User: An aspartate is what I notice first on this face of the toxin RelE, from Pasteurellaceae: one acid on a helix, with greasy neighbours on both sides. I want to learn what a 94-residue minibinder needs in order to sit here. These are the two chains.

Target, RelE: MYQVYSANKYIQEFIDKKVSDSDYQRLMDVLEFMPNTRPFWGVTRFKYIFLNGIFLLYEIDETNKLVVILGVKFNNERKTFNFTRTPTQIKTIQKWINS
Binder, starting design: NKLLVEKLAKKVFKAAKKLLKKLKKAGKLTAKDVEELTEAFKRIIKYYAEKLENAKSAKEFAGYVTEMLKKIMSVIEGMLIENNNKEELEKFLQ

Predicted structure:
Amino acid sequence: MYQVYSANKYIQEFIDKKVSDSDYQRLMDVLEFMPNTRPFWGVTRFKYIFLNGIFLLYEIDETNKLVVILGVKFNNERKTFNFTRTPTQIKTIQKWINS
Amino acid sequence: NKLLVEKLAKKVFKAAKKLLKKLKKAGKLTAKDVEELTEAFKRIIKYYAEKLENAKSAKEFAGYVTEMLKKIMSVIEGMLIENNNKEELEKFLQ
Repeated sequence: MYQVYSANKYIQEFIDKKVSDSDYQRLMDVLEFMPNTRPFWGVTRFKYIFLNGIFLLYEIDETNKLVVILGVKFNNERKTFNFTRTPTQIKTIQKWINS
Repeated sequence: NKLLVEKLAKKVFKAAKKLLKKLKKAGKLTAKDVEELTEAFKRIIKYYAEKLENAKSAKEFAGYVTEMLKKIMSVIEGMLIENNNKEELEKFLQ
């Protein structure tokens, strides 16, 4: 079983506000028990899951059995929310990549 | 109580794989999906087998069995929903 964390509080606050309890539970169950089965995001070492219009980007620390959520994006009816690469998120991702 | 838990784990695993075979035959899962879910079932069952062996009451034991079955169904359901959303995902990645 993997432990799942958000890379920062802004990602977690966004999830808490925007992701329904049922979608959250499905995402967590997949990430806790089968995170290494999902596809890679392009040519990066990051993986993603897409469920009910929710795009969730993450990385696995296999040694410590950790899943780190790096970003969350909705492709909902407004089409206004793109995956946001804020300077903070980009720095966090780059820090994890360069470890 | 290890023998009881081992017997239960084998029954749960077999029943879950039978469901996957039906879903594959119905075209709902690919062979790769079945392989991936089978590995997830092993992880779920291993996680709950320890809890079941250490359960302090019949109520606690039944609760862990219920949780284990819900997790198994949750990962199957997640994969089915994701497969149904593949066209939407392709648009999102454009």

Advisor: That acid is target D29. V30 and F33 lie near it on the helices, strand residues Y48, F50, L51 and F55 add more greasy surface, and R26 and R38 bring positive charge. Both the structures and the binding outcomes discussed here are computed, and none has been measured, so whether any of these designs truly binds is unknown.

User: The first mutant carries three swaps on binder helix 3: G78→V, N85→E and L89→I. How does it compare with the starting design?

Advisor: The modelled interface improves, and this mutant becomes the reference. The starting design had no placement the model trusted, so there are no earlier contacts to compare. Now V78 rests against target R26 and V30, E85 against F50, and I89 against Y48 and F50. Valine offers a greasy surface that glycine lacks, which probably helps near V30, but the three swaps came together and can't be ranked.

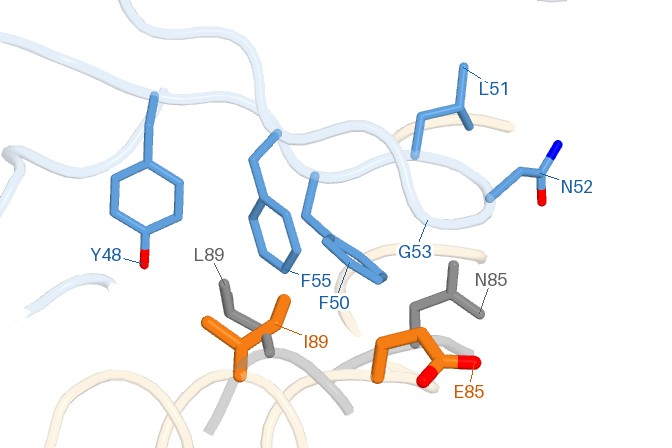
Binder swaps L89→I and N85→E near target Y48, F50, L51, N52, G53 and F55, with old side chains gray, new ones orange and target residues blue. These views use one predicted model apiece and draw its polar contacts as dashes; the text counts only contacts that most of the models share.

User: On the same helix, what does S74→W do?

Advisor: It is predicted to diminish binding severely, so the reference stays. In the reference, S74 is small and polar, and it hydrogen-bonds to target D29 while touching it. With W74 the model no longer settles on a docked arrangement. Tryptophan is probably too large for a spot that serine fills.

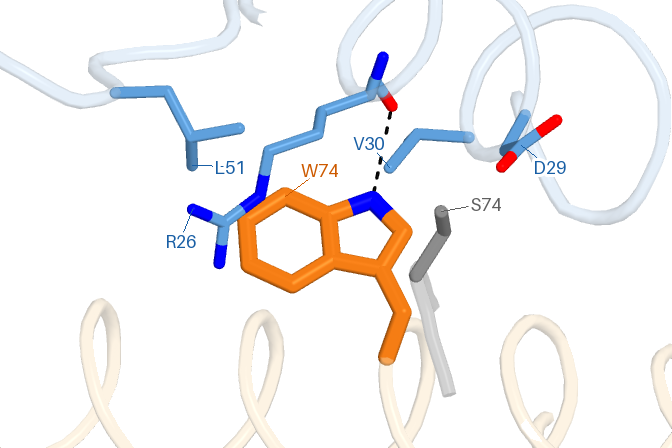
Binder swap S74→W, drawn with target R26, D29, V30 and L51.

User: Now S74→V, together with E82→L and E85→R, all on helix 3?

Advisor: Predicted affinity falls sharply, and the reference is kept. Before the swaps, S74 bonds to D29, E82 forms a salt bridge with target R38, and E85 lies against F50. Afterwards the model commits to no pose. Valine can't replace serine's hydrogen bond, nor leucine glutamate's charge, so either loss could contribute, but this mutant doesn't separate them.

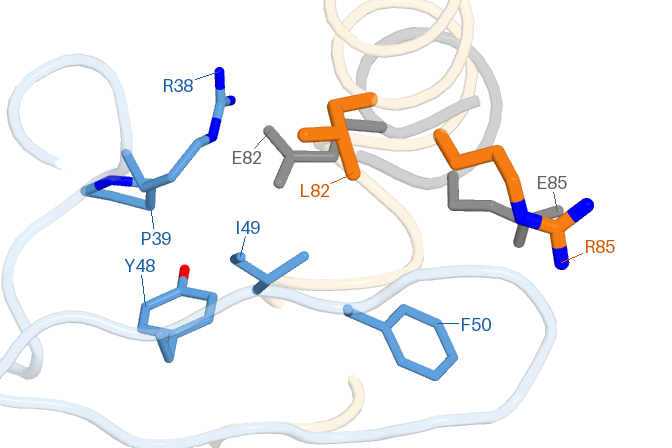
Binder swaps E82→L and E85→R, drawn with target R38, P39, Y48, I49 and F50.

User: Over to helix 2. What about R43→F?

Advisor: It scores level with the reference, which is retained. R43 touches target F33 and its side chain hydrogen-bonds to that residue's backbone. F43 gives up the bond and spreads over M1, Y2 and F33 instead. The greasy contact gained may roughly offset the polar one lost.

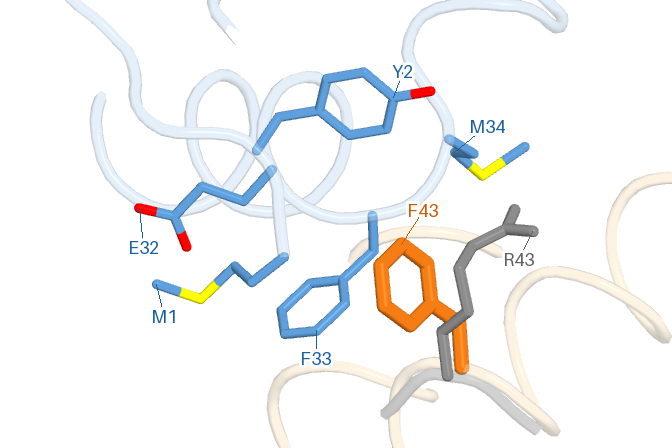
Binder swap R43→F, drawn with target M1, Y2, E32, F33 and M34.

User: And L93→N, near the end of helix 3?

Advisor: Predicted affinity hardly moves, so the swap isn't carried forward. Both side chains touch target Y48, and in both cases the binder's own backbone at 93 hydrogen-bonds to target R85. N93 adds a side-chain hydrogen bond to the backbone of target G42. That new bond may make up for the greasy bulk lost with leucine.

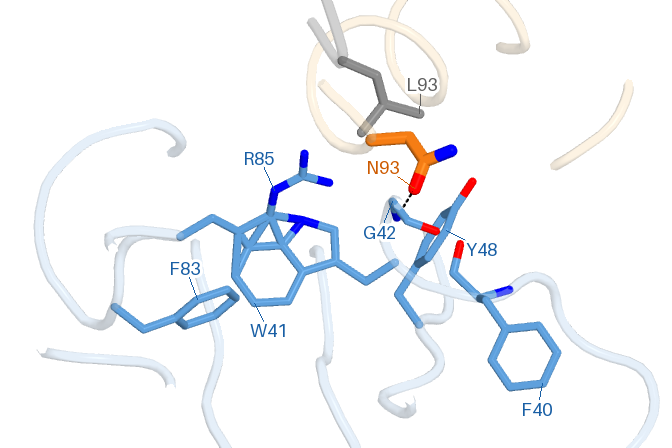
Binder swap L93→N, drawn with target F40, W41, G42, Y48, F83 and R85.

User: Suppose R43→F is paired with K71→R, the second on helix 3.

Advisor: The pair is predicted to leave binding about where it was, and the reference stands. F43 again covers M1, Y2 and F33. K71 already touches D29 and F33 and has a salt bridge with D29; R71 keeps all of that and adds a salt bridge with target E32. Lysine and arginine share a positive charge, which probably explains why either is accepted beside these acids.

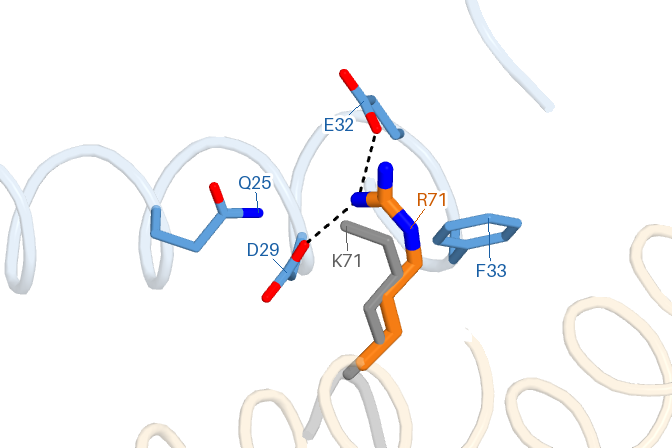
Binder swap K71→R, drawn with target Q25, D29, E32 and F33.

User: What if position 43 becomes asparagine instead, R43→N alone?

Advisor: This mutant scores above the reference and replaces it. Yet its contacts shrink: N43 only grazes F33, without arginine's hydrogen bond to the backbone there, and I89 loses its touch on Y48. The listed contacts don't explain the gain.

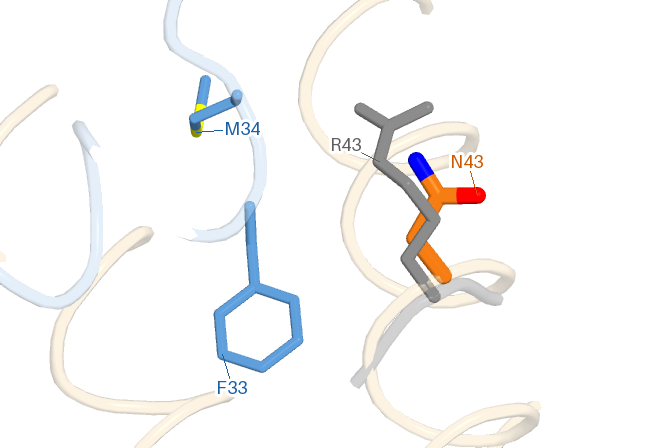
Binder swap R43→N, drawn with target F33 and M34.

User: Starting from that new reference, how does I81→T on helix 3 fare?

Advisor: The modelled interface deteriorates, and the swap is dropped. I81 and T81 both touch target L51, and I89 even regains Y48. Threonine is smaller and more polar than isoleucine, so it is probably a poorer partner for a leucine.

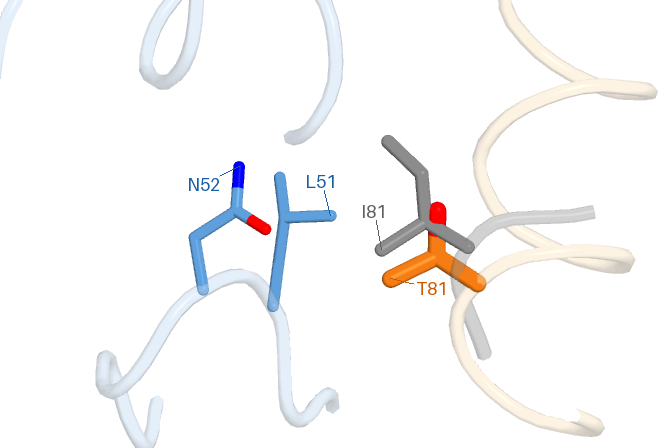
Binder swap I81→T, drawn with target L51 and N52.

User: On helix 2, what follows from I44→F?

Advisor: Binding is predicted to drop steeply, so the reference is unchanged. I44 rests on target F33, whereas the model finds no dependable pose with F44. Both side chains are greasy, so the added size is the likelier problem.

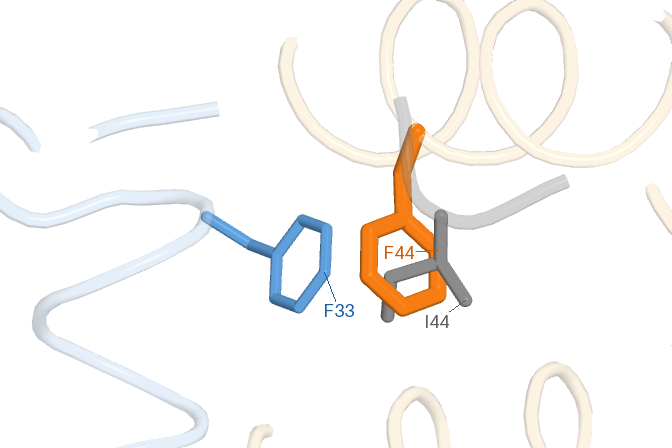
Binder swap I44→F, drawn with target F33.

User: And I44→F combined with L37→Q, also on helix 2?

Advisor: This double mutant scores far below the reference, which remains in place. L37 normally covers target M34, and I44 covers F33; with both swaps, no trusted pose is left. I44→F alone had the same result, so the effect of L37→Q can't be read from this pair.

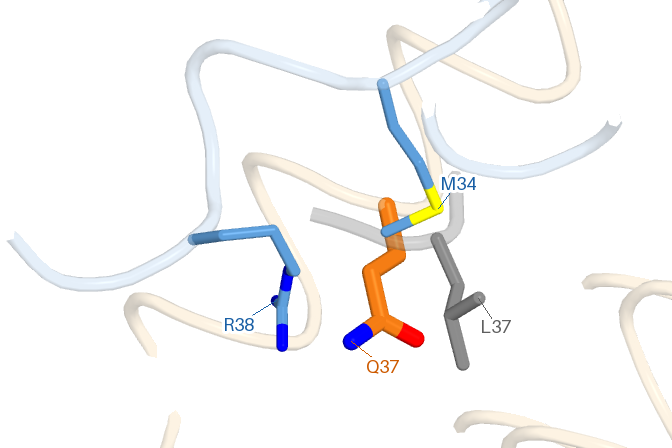
Binder swap L37→Q, laid onto the earlier design's pose, with target M34 and R38.

User: Back on helix 3, is E85→V any different from the glutamate?

Advisor: Yes, predicted affinity falls, and E85 is kept. E85 makes only light contact with target F50, N52 and G53. V85 settles more firmly on F50, and I89 touches Y48 again, so the contacts seem to point the other way and don't account for the loss.

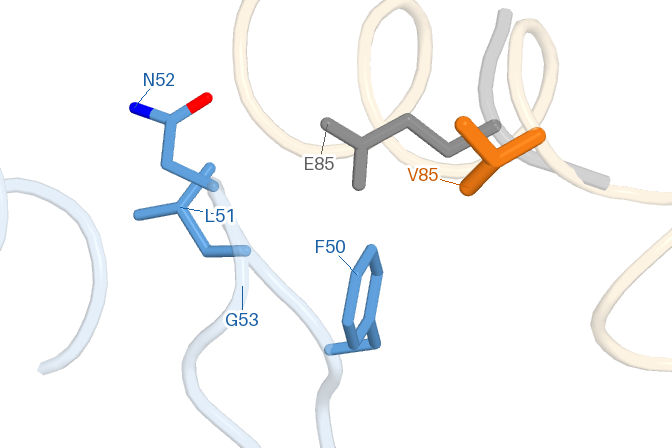
Binder swap E85→V, drawn with target F50, L51, N52 and G53.

User: Next, E77→I with E88→Q, both on helix 3?

Advisor: Together they score on a par with the reference, and neither is adopted. E77 has a salt bridge with target R26, which I77 can only touch. E88 skims F50, while Q88 rests on it more fully. The lost charge pair may be balanced by gains elsewhere, including V78 reaching L51, but the two swaps can't be judged separately.

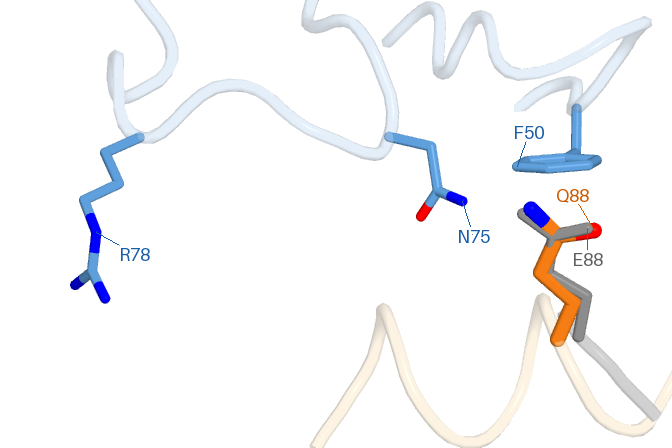
Binder swap E88→Q, drawn with target F50, N75 and R78.

User: Then a triple mutant on helix 3: E77→D, F92→T and L93→F.

Advisor: It is predicted to weaken binding, so the reference holds. D77 just brushes R26, where E77 had its salt bridge. F92 had rested on target F55 and L93 on Y48, but T92 and F93 keep no lasting contact. Losing greasy contact at the end of the helix is a plausible cause, though no single swap can be blamed.

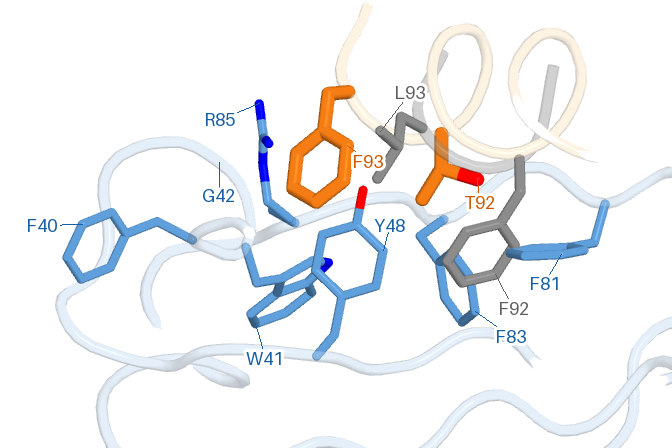
Binder swaps L93→F and F92→T, drawn with target F40, W41, G42, Y48, F81, F83 and R85.

User: On helix 2, what does E36→F change?

Advisor: Very little: the mutant is predicted to bind about as well as the reference, which stays. E36 touches target T37 and has a salt bridge with R38. F36 keeps the first contact and loses the second. That charge pair may matter little here, perhaps because binder E82 also pairs with R38.

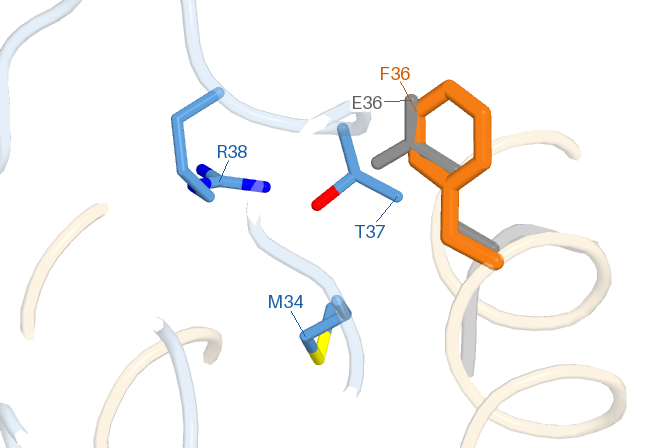
Binder swap E36→F, drawn with target M34, T37 and R38.

User: And E36→D, made along with E67→K on helix 3?

Advisor: The modelled interface improves, and this mutant is the new reference. D36 still touches T37 but, like F36, has no salt bridge with R38. Residue 67 has no steady target contact before or after. N43 now hydrogen-bonds to the backbone of F33, which may help, but credit can't be divided between the swaps.

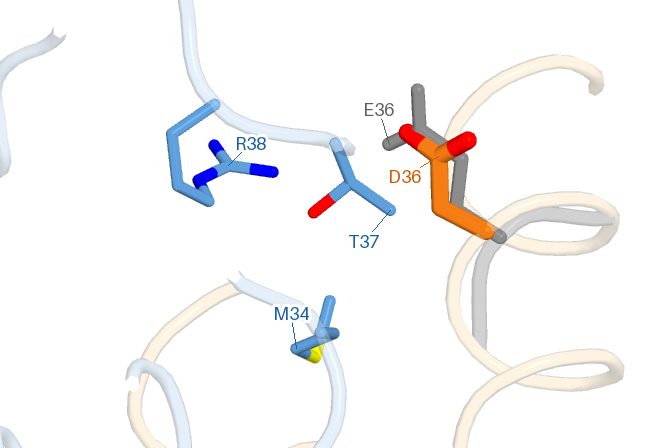
Binder swap E36→D, drawn with target M34, T37 and R38.

User: What about T38→I on helix 2?

Advisor: Predicted affinity stays flat, and T38 is retained. Neither side chain has a steady contact with the target, which fits the lack of effect.

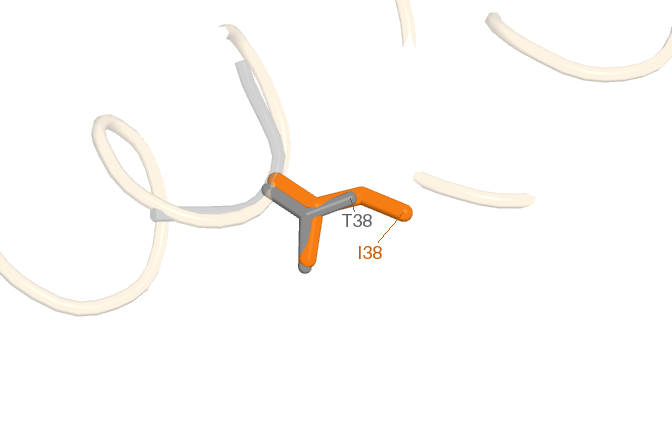
Binder swap T38→I, with no target residue close enough to be drawn.

User: Does I72→V on helix 3 behave differently?

Advisor: No, it scores much the same as the reference and isn't carried forward. This position also lacks steady target contact, and the swap merely trims one greasy side chain to a slightly smaller one.

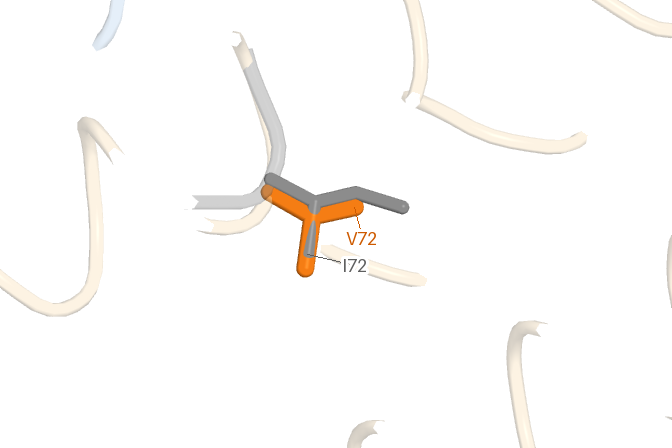
Binder swap I72→V, with no target residue close enough to be drawn.

User: Now M79→I and L80→V, neighbours on helix 3?

Advisor: The pair is predicted to boost binding and becomes the reference. I79 touches target M34 and R38 just as M79 did, position 80 meets no target residue either way, and N43 loses its hydrogen bond to F33. The contacts leave the gain unexplained, and the swaps weren't tested apart.

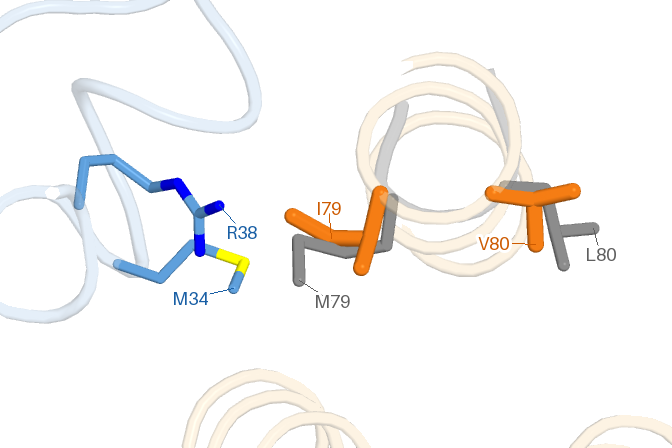
Binder swaps M79→I and L80→V, drawn with target M34 and R38.

User: And D33→N on helix 2?

Advisor: No real change is predicted, so the reference keeps D33. Neither residue has a steady target contact, so removing this charge appears to matter little.

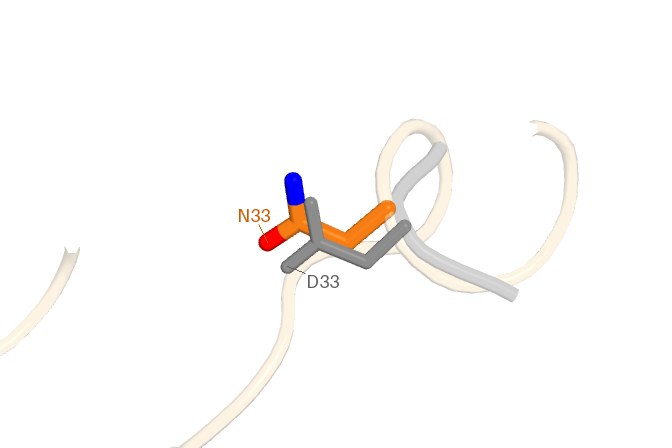
Binder swap D33→N, with no target residue close enough to be drawn.

User: Which design is best overall, and how far is it from the start?

Advisor: The mutant with M79→I and L80→V is the overall best. It is predicted to bind far better than the starting design, and its modelled pose is now confident. It also carries G78→V, N85→E, L89→I, R43→N, E36→D and E67→K.

Binder, final design: NKLLVEKLAKKVFKAAKKLLKKLKKAGKLTAKDVEDLTEAFKNIIKYYAEKLENAKSAKEFAGYVTKMLKKIMSVIEVIVIENNEKEEIEKFLQ

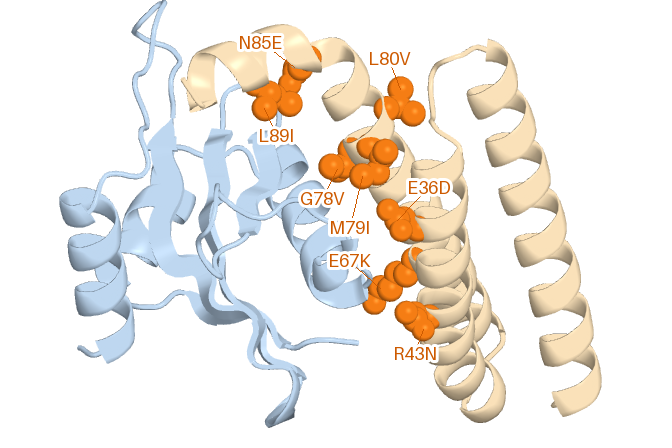
The whole final complex, with the target pale blue, the binder pale orange, and side chains that differ from the start as orange spheres.

User: So what does this target want from a binder?

Advisor: Around D29, the predictions favor a small polar side chain at 74 and a positive one at 71. S74 hydrogen-bonds to D29 and K71 forms a salt bridge with it; tryptophan at 74 is the clearest thing to avoid.

On helix 2, they favor greasy residues of the right size. L37 and A40 cover M34, while I44 and Y47 cover F33. Phenylalanine at 44 is too much, but L37 was never tested alone. Position 43 accepts phenylalanine and does better with asparagine, so heavy contact isn't needed there.

Along helix 3, V78 lies over R26, V30 and L51, and I81 should stay greasy against L51, since threonine is predicted to be worse. I89, F92 and L93 cover the aromatic patch of Y48, F50 and F55. Asparagine was tolerated at 93 in an earlier reference, and the case for F92 rests on a triple mutant.

For charge, E82 pairs with R38 and E77 with R26. Keeping E82 is sensible but not proven by a single swap, and E77 looks less strict, because isoleucine was tolerated there alongside E88→Q. Glutamate is favored over valine at 85, even though valine touches F50 more. A fuller set of contacts, then, doesn't guarantee a better prediction.